Mutating a nanobody against a DUF1971 domain protein

The site on this target, a DUF1971 domain-containing protein from Erythrobacteraceae, is chemically awkward. It spreads over strands, a short helical stretch and a loop, and it is rich in arginine. A binder has to accommodate long, flexible, positively charged side chains and make up for the water it strips from them.

Target sequence: MVSGRPKALPDGTAPYRSLGPFGPSDLPSGLLRRHRLAEGVWGLLRLQAGRVVFVWEDGSEEREELTAPAELVVPPQVPHHLEVEGDFSIALTFHR

Starting nanobody (VHH): EVQLVESGGGLVRAGGSLRLSCAASLRLLSSRNVAIGWFRQDPGKEREFVAAIATSDGYTSYPDSVKGRFTISKDNARNAVYLQMNNLKPEDTAVYYCAVDKDGLMSPELFDYWGQGTQVTVSS

Here is the predicted structure of the unmutated complex.
């Protein structure tokens, strides 16, 4: 059950890492497996081209289809993974 | 091709300090977008994330249980990553493992390469 998916990064956090942009040929394989952000770390996923699916693994299996341009806020400690098909361009920024 | 060798474990009294070292291959430490971390495991329990550092930009991550007491650092000249452990408590007793996340995502579930471990024992 998803309750209150965040739509914005918390006030007081700041970006500290940026990764990407990635396409089909260089997307880190770990993003396609169940994983979570570390304690205190927020993610901003930015889809710049194409389509991807973000799958929440916190018991709901909620699937969120993203079509560029799109952003998704990823909270700390919540398991998830991406599913990809075809061309895309995606960038990640981590905040704490 | 990833080789990790931990050292620096031992017996220490509560309140004491230890520094663990993880020697890694030269190509690993100069690679972009990897993270090197420390995990610990008590007998009969699941492995616990302790610290990680991204090799490209030096950014670090810690769980609340060790924040303020443990510091991870890297030394490119020595091809090593260190875990400085201060104010040790008996609950810090565990086998400590160095590990690598080859994607640099710093997600605890994505560390796929592991050393053999070094024992840390904290006595009262």
């Amino acid at each position: 059950m998803v309750s209150g998916r965040p739509k914005a990064l918390p006030d007081g956090t700041a970006p500290y890492r940026s990764l990407g942009p990635f396409g089909p040929s260089d997307l880190p394989s770990g993003l396609l497996r169940r994983h979570r952000l570390a304690e205190g770390v927020w993610g901003l996923l930015r889809l710049q081209a194409g389509r991807v699916v973000f799958v929440w693994e916190d018991g709901s299996e909620e699937r969120e289809e993203l079509t560029a341009p799109a952003e998704l806020v990823v909270p700390p400690q919540v398991p998830h993974h991406l599913e990809v098909e075809g061309d895309f361009s995606i960038a990640l920024t981590f905040h704490r | 091709e990833v080789q990790l060798v931990e050292s620096g474990g031992g017996l220490v009294r509560a309140g004491g300090s230890l520094r663990l070292s993880c020697a890694a291959s030269l190509r690993l430490l100069s690679s972009r977008n990897v993270a090197i971390g420390w995990f610990r495991q008590d007998p009969g329990k699941e492995r616990e994330f302790v610290a990680a550092i991204a090799t490209s930009d030096g950014y670090t991550s810690y769980p609340d249980s060790v924040k303020g007491r443990f510091t991870i650092s890297k030394d490119n000249a020595r091809n090593a990553v260190y875990l400085q452990m201060n104010n040790l408590k008996p609950e810090d007793t565990a086998v400590y493992y160095c590990a690598v996340d080859k994607d640099g995502l710093m997600s605890p579930e994505l560390f796929d390469y592991w050393g053999q471990g070094t024992q840390v024992t904290v006595s009262s």

Every structure and outcome here is a computational prediction, not a measurement. Numbering runs sequentially along each chain, with no antibody scheme. Each step mutates the current lead, meaning the best nanobody so far.

Step 1 changes P to L at position 108 in CDR3, where the proline only grazes target R36. The model says this weakens the interface, so the starting design stays. No reliable pose emerges, and one guess is that proline's rigidity helps shape the loop.

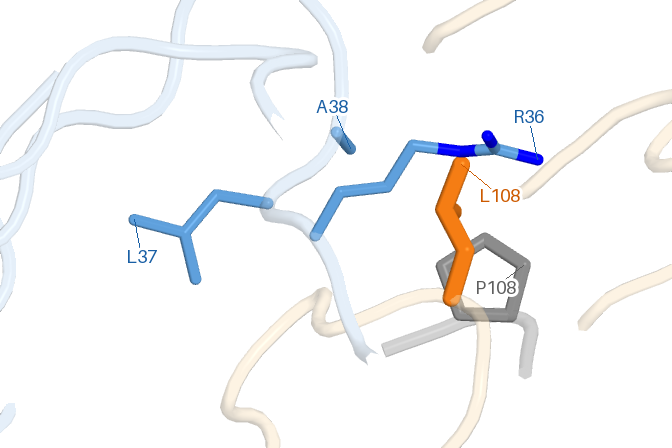
P to L at position 108 near target R36, L37 and A38, with the old side chain gray, the new one orange and the target's residues blue. Each close-up shows one of several predicted models, with close polar atoms joined by dashes; the text counts only contacts that most of the models share.

Step 2 changes S to R at position 107 in CDR3. The serine rests against target H35 and hydrogen bonds to the R36 backbone. The variant is predicted to bind far less favorably than the current lead. It cannot be placed with confidence, and arginine is probably too bulky and too positive for this spot.

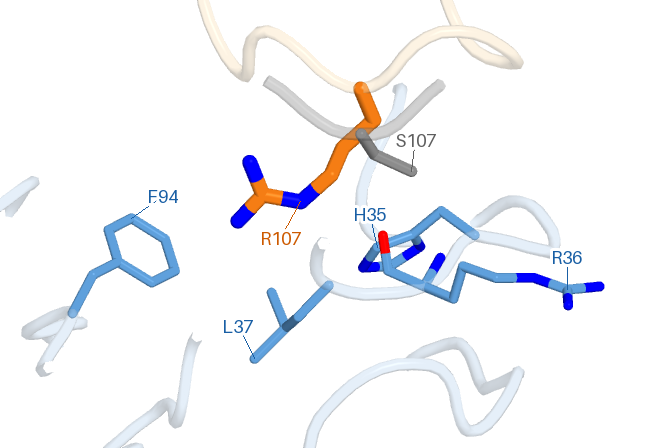
S to R at position 107, with target H35, R36, L37 and F94.

Step 3 changes D to N at position 57 in CDR2, where the aspartate forms a salt bridge with target R17. The predicted hold is about unchanged, and the current lead stays. Asparagine merely brushes target Y16 and R17, suggesting that the charge is dispensable here if the shape is preserved.

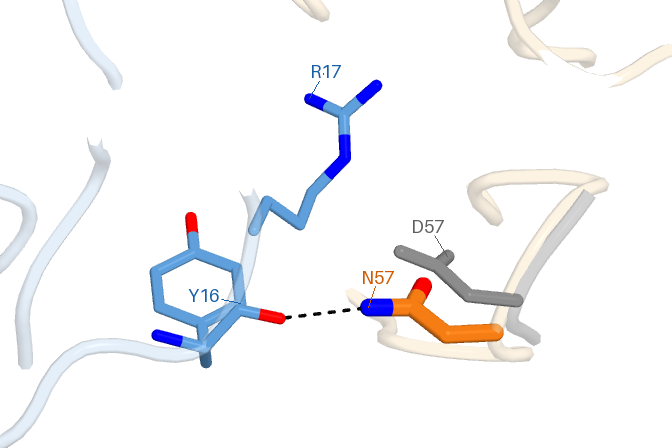
D to N at position 57, with target Y16 and R17.

Step 4 changes S to T at position 107, the serine touching target H35 and the R36 backbone. The modelled interface is plausibly less stable, so serine stays. Threonine keeps a hydroxyl but yields no convincing pose, perhaps because its extra methyl crowds a close fit.

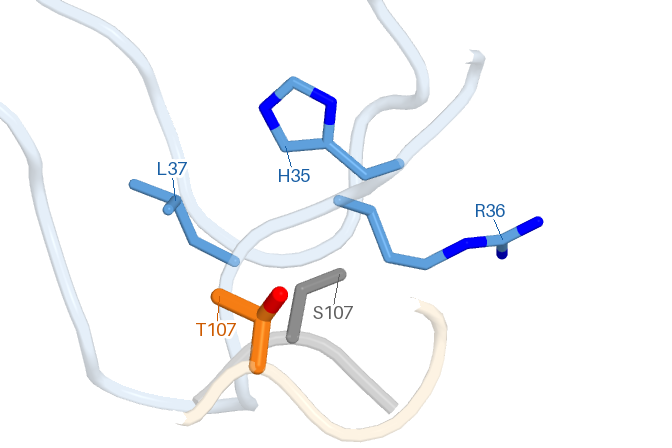
S to T at position 107, with target H35, R36 and L37.

Step 5 changes Y to F at position 59 in CDR2, where the tyrosine lies against target Y16, R17 and R96. The model says the interface is essentially intact, and the current lead is retained. Phenylalanine still meets Y16 and R96, so the hydroxyl seems to add little.

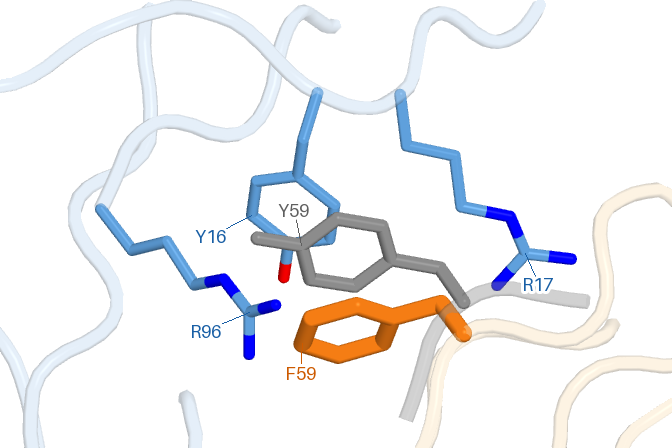
Y to F at position 59, with target Y16, R17 and R96.

Step 6 changes Y to K at position 59, removing that ring from beside target Y16, R17 and R96. The variant is predicted to bind more favorably, and it becomes the current lead. Lysine touches only R17, while binder M106 gains contact with target R17 and binder P108 with target A38. Losing the ring may let CDR3 settle closer.

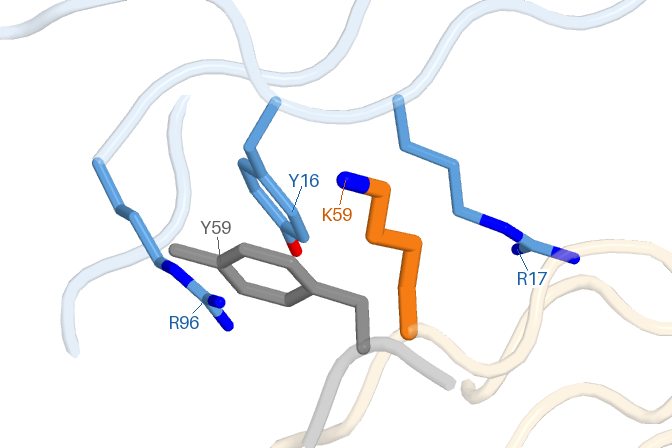
Y to K at position 59, with target Y16, R17 and R96.

Step 7 changes G to Y at position 104 in CDR3, whose backbone hydrogen bonds to target R17. The predicted hold loosens sharply, and the mutation is dropped. There is no trustworthy pose, but that bond may require a backbone shape or close approach that suits glycine.

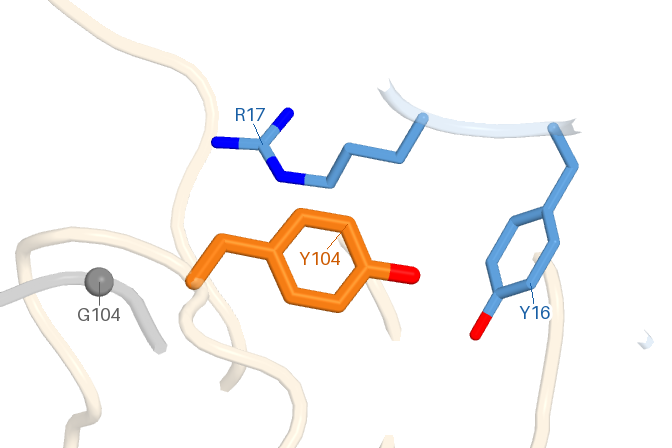
G to Y at position 104, with target Y16 and R17.

Step 8 changes D to V at position 103 in CDR3. The aspartate touches target P28 and hydrogen bonds to the G30 backbone. The computed interface is plausibly less stable, so aspartate stays. The nanobody docks differently, with valine against target G30, L31 and H35. Valine's side chain cannot hydrogen bond, which probably costs an anchor on the helix.

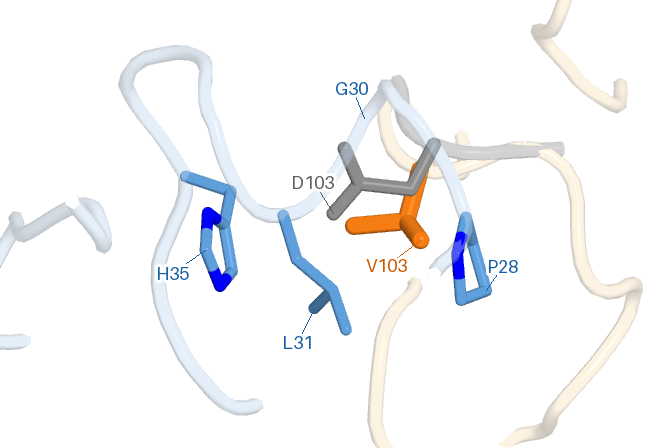
D to V at position 103, with the old binder laid onto the new pose beside target P28, G30, L31 and H35.

Step 9 changes S to R at position 107 and P to G at position 108. The serine engages target H35 and R36, and the proline now meets A38. The model says the pair greatly weakens the interface, and neither is kept. No dependable pose appears. Arginine alone already does badly, so glycine's share is unclear, but its flexibility brings no rescue.

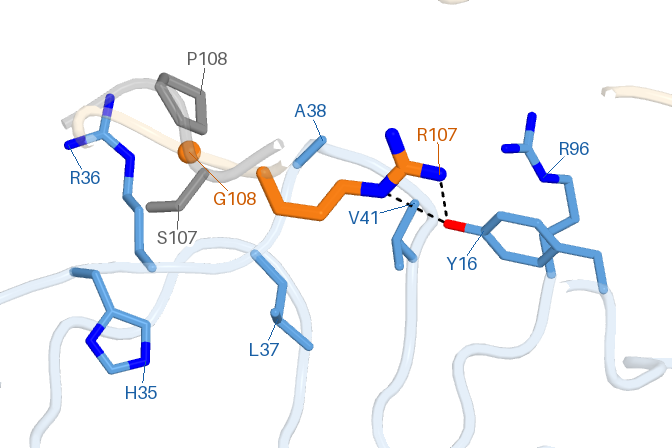
S to R at position 107 and P to G at position 108, with target residues including H35, R36, L37 and A38.

Step 10 changes A to Q at position 54 in CDR2, where the alanine just reaches target R17. In the modelled complex, the variant is expected to bind much less favorably than the current lead. Its placement is uncertain, though lack of room for a longer side chain is a reasonable suspicion.

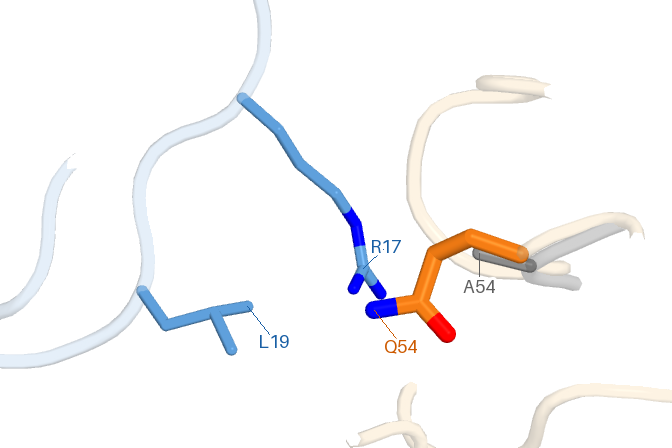
A to Q at position 54, with the variant laid onto the earlier design's pose beside target R17 and L19.

Step 11 changes D to Q at position 57, the salt bridge partner of target R17. The predicted hold loosens greatly, so aspartate stays. No clear pose results. Since neutral asparagine is tolerated, length is a likelier cause than lost charge, although that comparison has tyrosine at binder position 59.

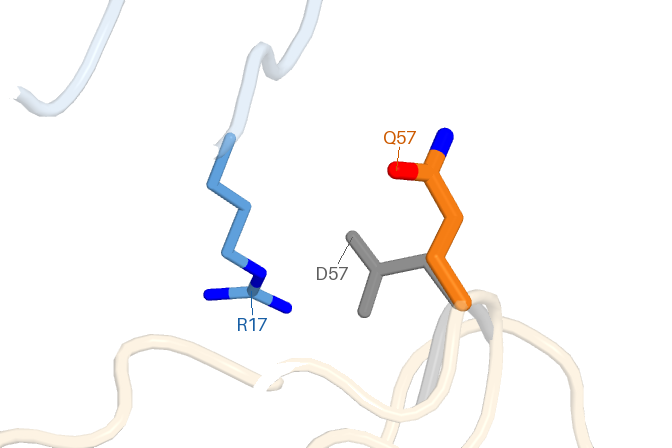
D to Q at position 57, with the variant laid onto the earlier design's pose beside target R17.

Step 12 changes M to L at position 106 and E to D at position 109, both in CDR3. The methionine lies against target R17, while the glutamate touches target H35 and R36 and forms salt bridges with R34 and R36. The modelled interface is plausibly far more stable, and both mutations enter the current lead.

Leucine keeps the R17 contact. Aspartate gives up R34 but retains the other contacts and adds a hydrogen bond to the R36 backbone, and binder L105 gains target P28. Less flexible side chains may seat the loop more precisely, but neither mutation can be credited separately.

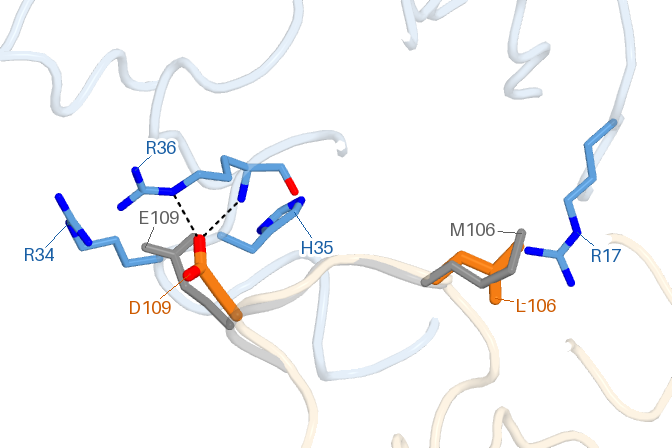
M to L at position 106 and E to D at position 109, with target R17, R34, H35 and R36.

Step 13 changes K to T at position 59, where the lysine now touches target Y16 and R17. The model says this strengthens the interface, making the variant the current lead. Threonine has the same partners, so contacts do not explain the gain. Removing a flexible positive charge beside R17 may help.

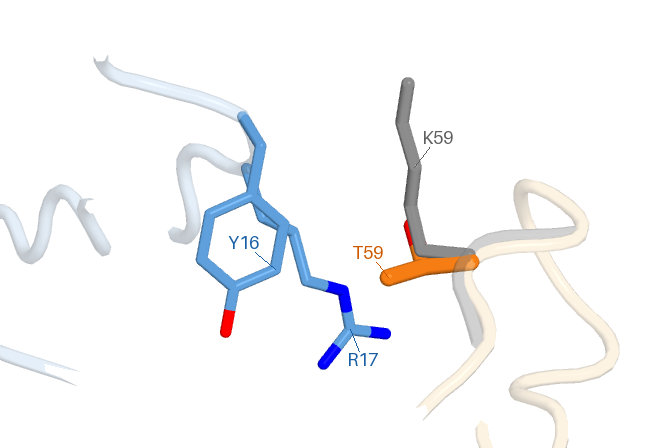
K to T at position 59, with target Y16 and R17.

Step 14 changes A to E at position 54, the alanine at the edge of target R17. The variant's computed binding is far less favorable than that of the current lead. Glutamate forms a salt bridge with R17, and binder N33 and L106 gain contacts. However, binder D57 loses its own bridge and T59 leaves target Y16 and R17. The new charge pair apparently displaces a better arrangement.

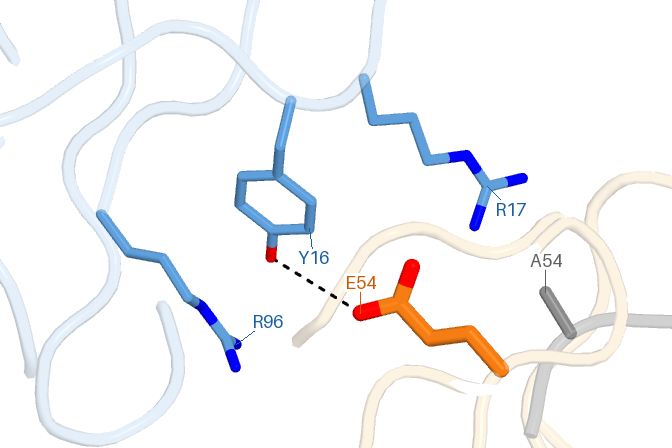
A to E at position 54, with target Y16, R17 and R96.

Step 15 changes D to E at position 103, the aspartate on target P28 and the G30 backbone. The predicted hold loosens markedly, and the mutation is discarded. Glutamate keeps those partners and adds hydrogen bonds to target S29, but binder K102 loses its bond to S29. The extra methylene probably disturbs the spacing along the helix.

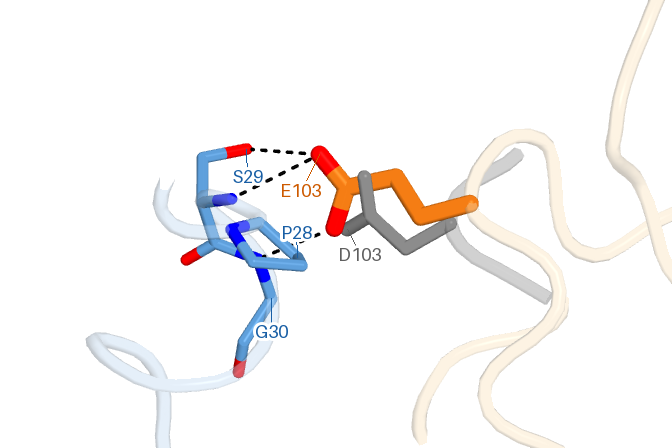
D to E at position 103, with target P28, S29 and G30.

Step 16 changes A to W at position 54, again replacing the methyl that skims target R17. The computed interface is plausibly much less stable, so alanine stays. Tryptophan lies against target Y16 and R17, but binder T59 loses R17 and framework D64 loses target E39. The ring may wedge the partners apart.

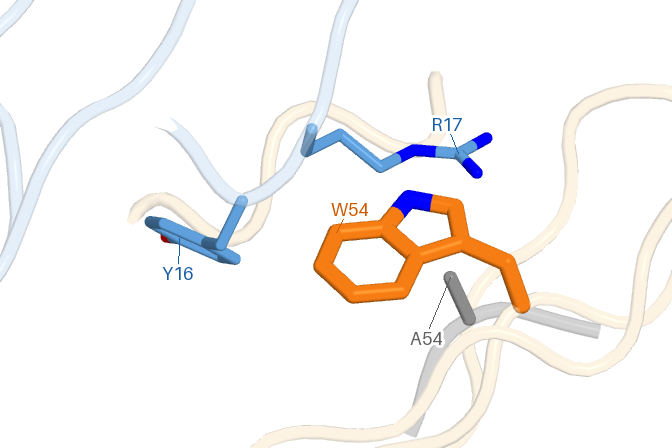
A to W at position 54, with target Y16 and R17.

Step 17 changes P to T at position 108, where the proline rests on target A38. The model says this weakens the interface, and proline stays. Threonine only grazes target R36, and binder D64 loses its contacts with target E39. As with leucine, a less rigid loop could be responsible.

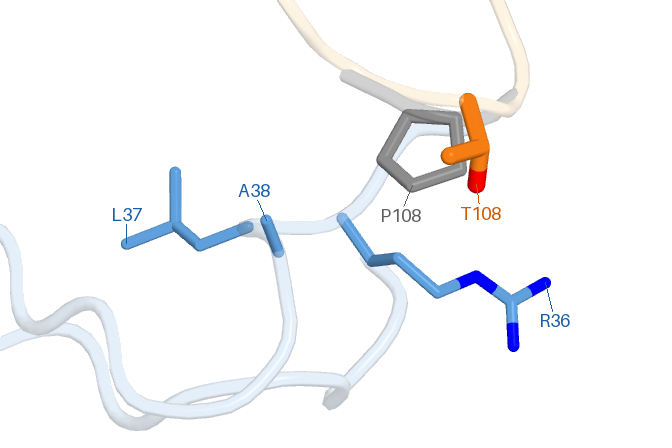
P to T at position 108, with target R36, L37 and A38.

The best design overall comes from step 13 and carries T59, L106 and D109. It is predicted to bind far better than the start, with a confidently modelled interface.

Final sequence: EVQLVESGGGLVRAGGSLRLSCAASLRLLSSRNVAIGWFRQDPGKEREFVAAIATSDGTTSYPDSVKGRFTISKDNARNAVYLQMNNLKPEDTAVYYCAVDKDGLLSPDLFDYWGQGTQVTVSS

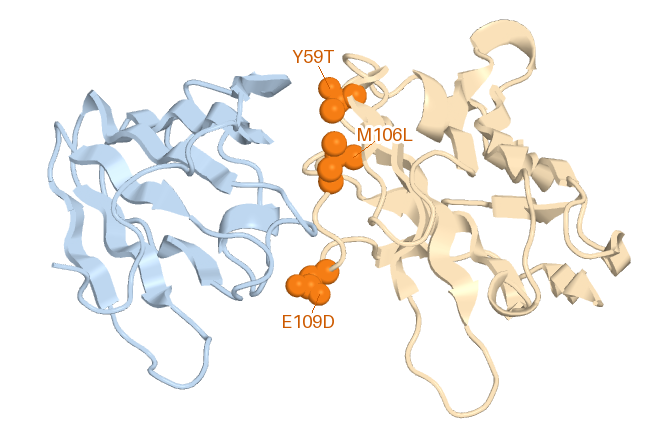
The whole final complex, with the target pale blue, the binder pale orange and side chains that differ from the start as orange spheres.

The predictions favor a closely fitted CDR3 with short polar side chains that reach the target's backbone: binder D103 to target G30, and binder S107 and D109 to target R36. They also favor keeping G104 and P108, probably for loop shape. Binder leucines 105, 106 and 110 supply packing, while binder D57, D109 and D112 pair with target R17, R36 and R33 respectively. Of these, positions 105, 110 and 112 go untested, and L106 and D109 are supported only together.

In CDR2, the predictions favor alanine at 54, an aspartate-sized residue at 57, and small, neutral threonine over lysine or a ring at 59. They argue against enlarging 54, 104 or 107, lengthening 57 or 103, or making 103 hydrophobic. Even on this arginine-rich surface, an added salt bridge or hydrogen bond can leave a design worse when existing contacts are lost along the way.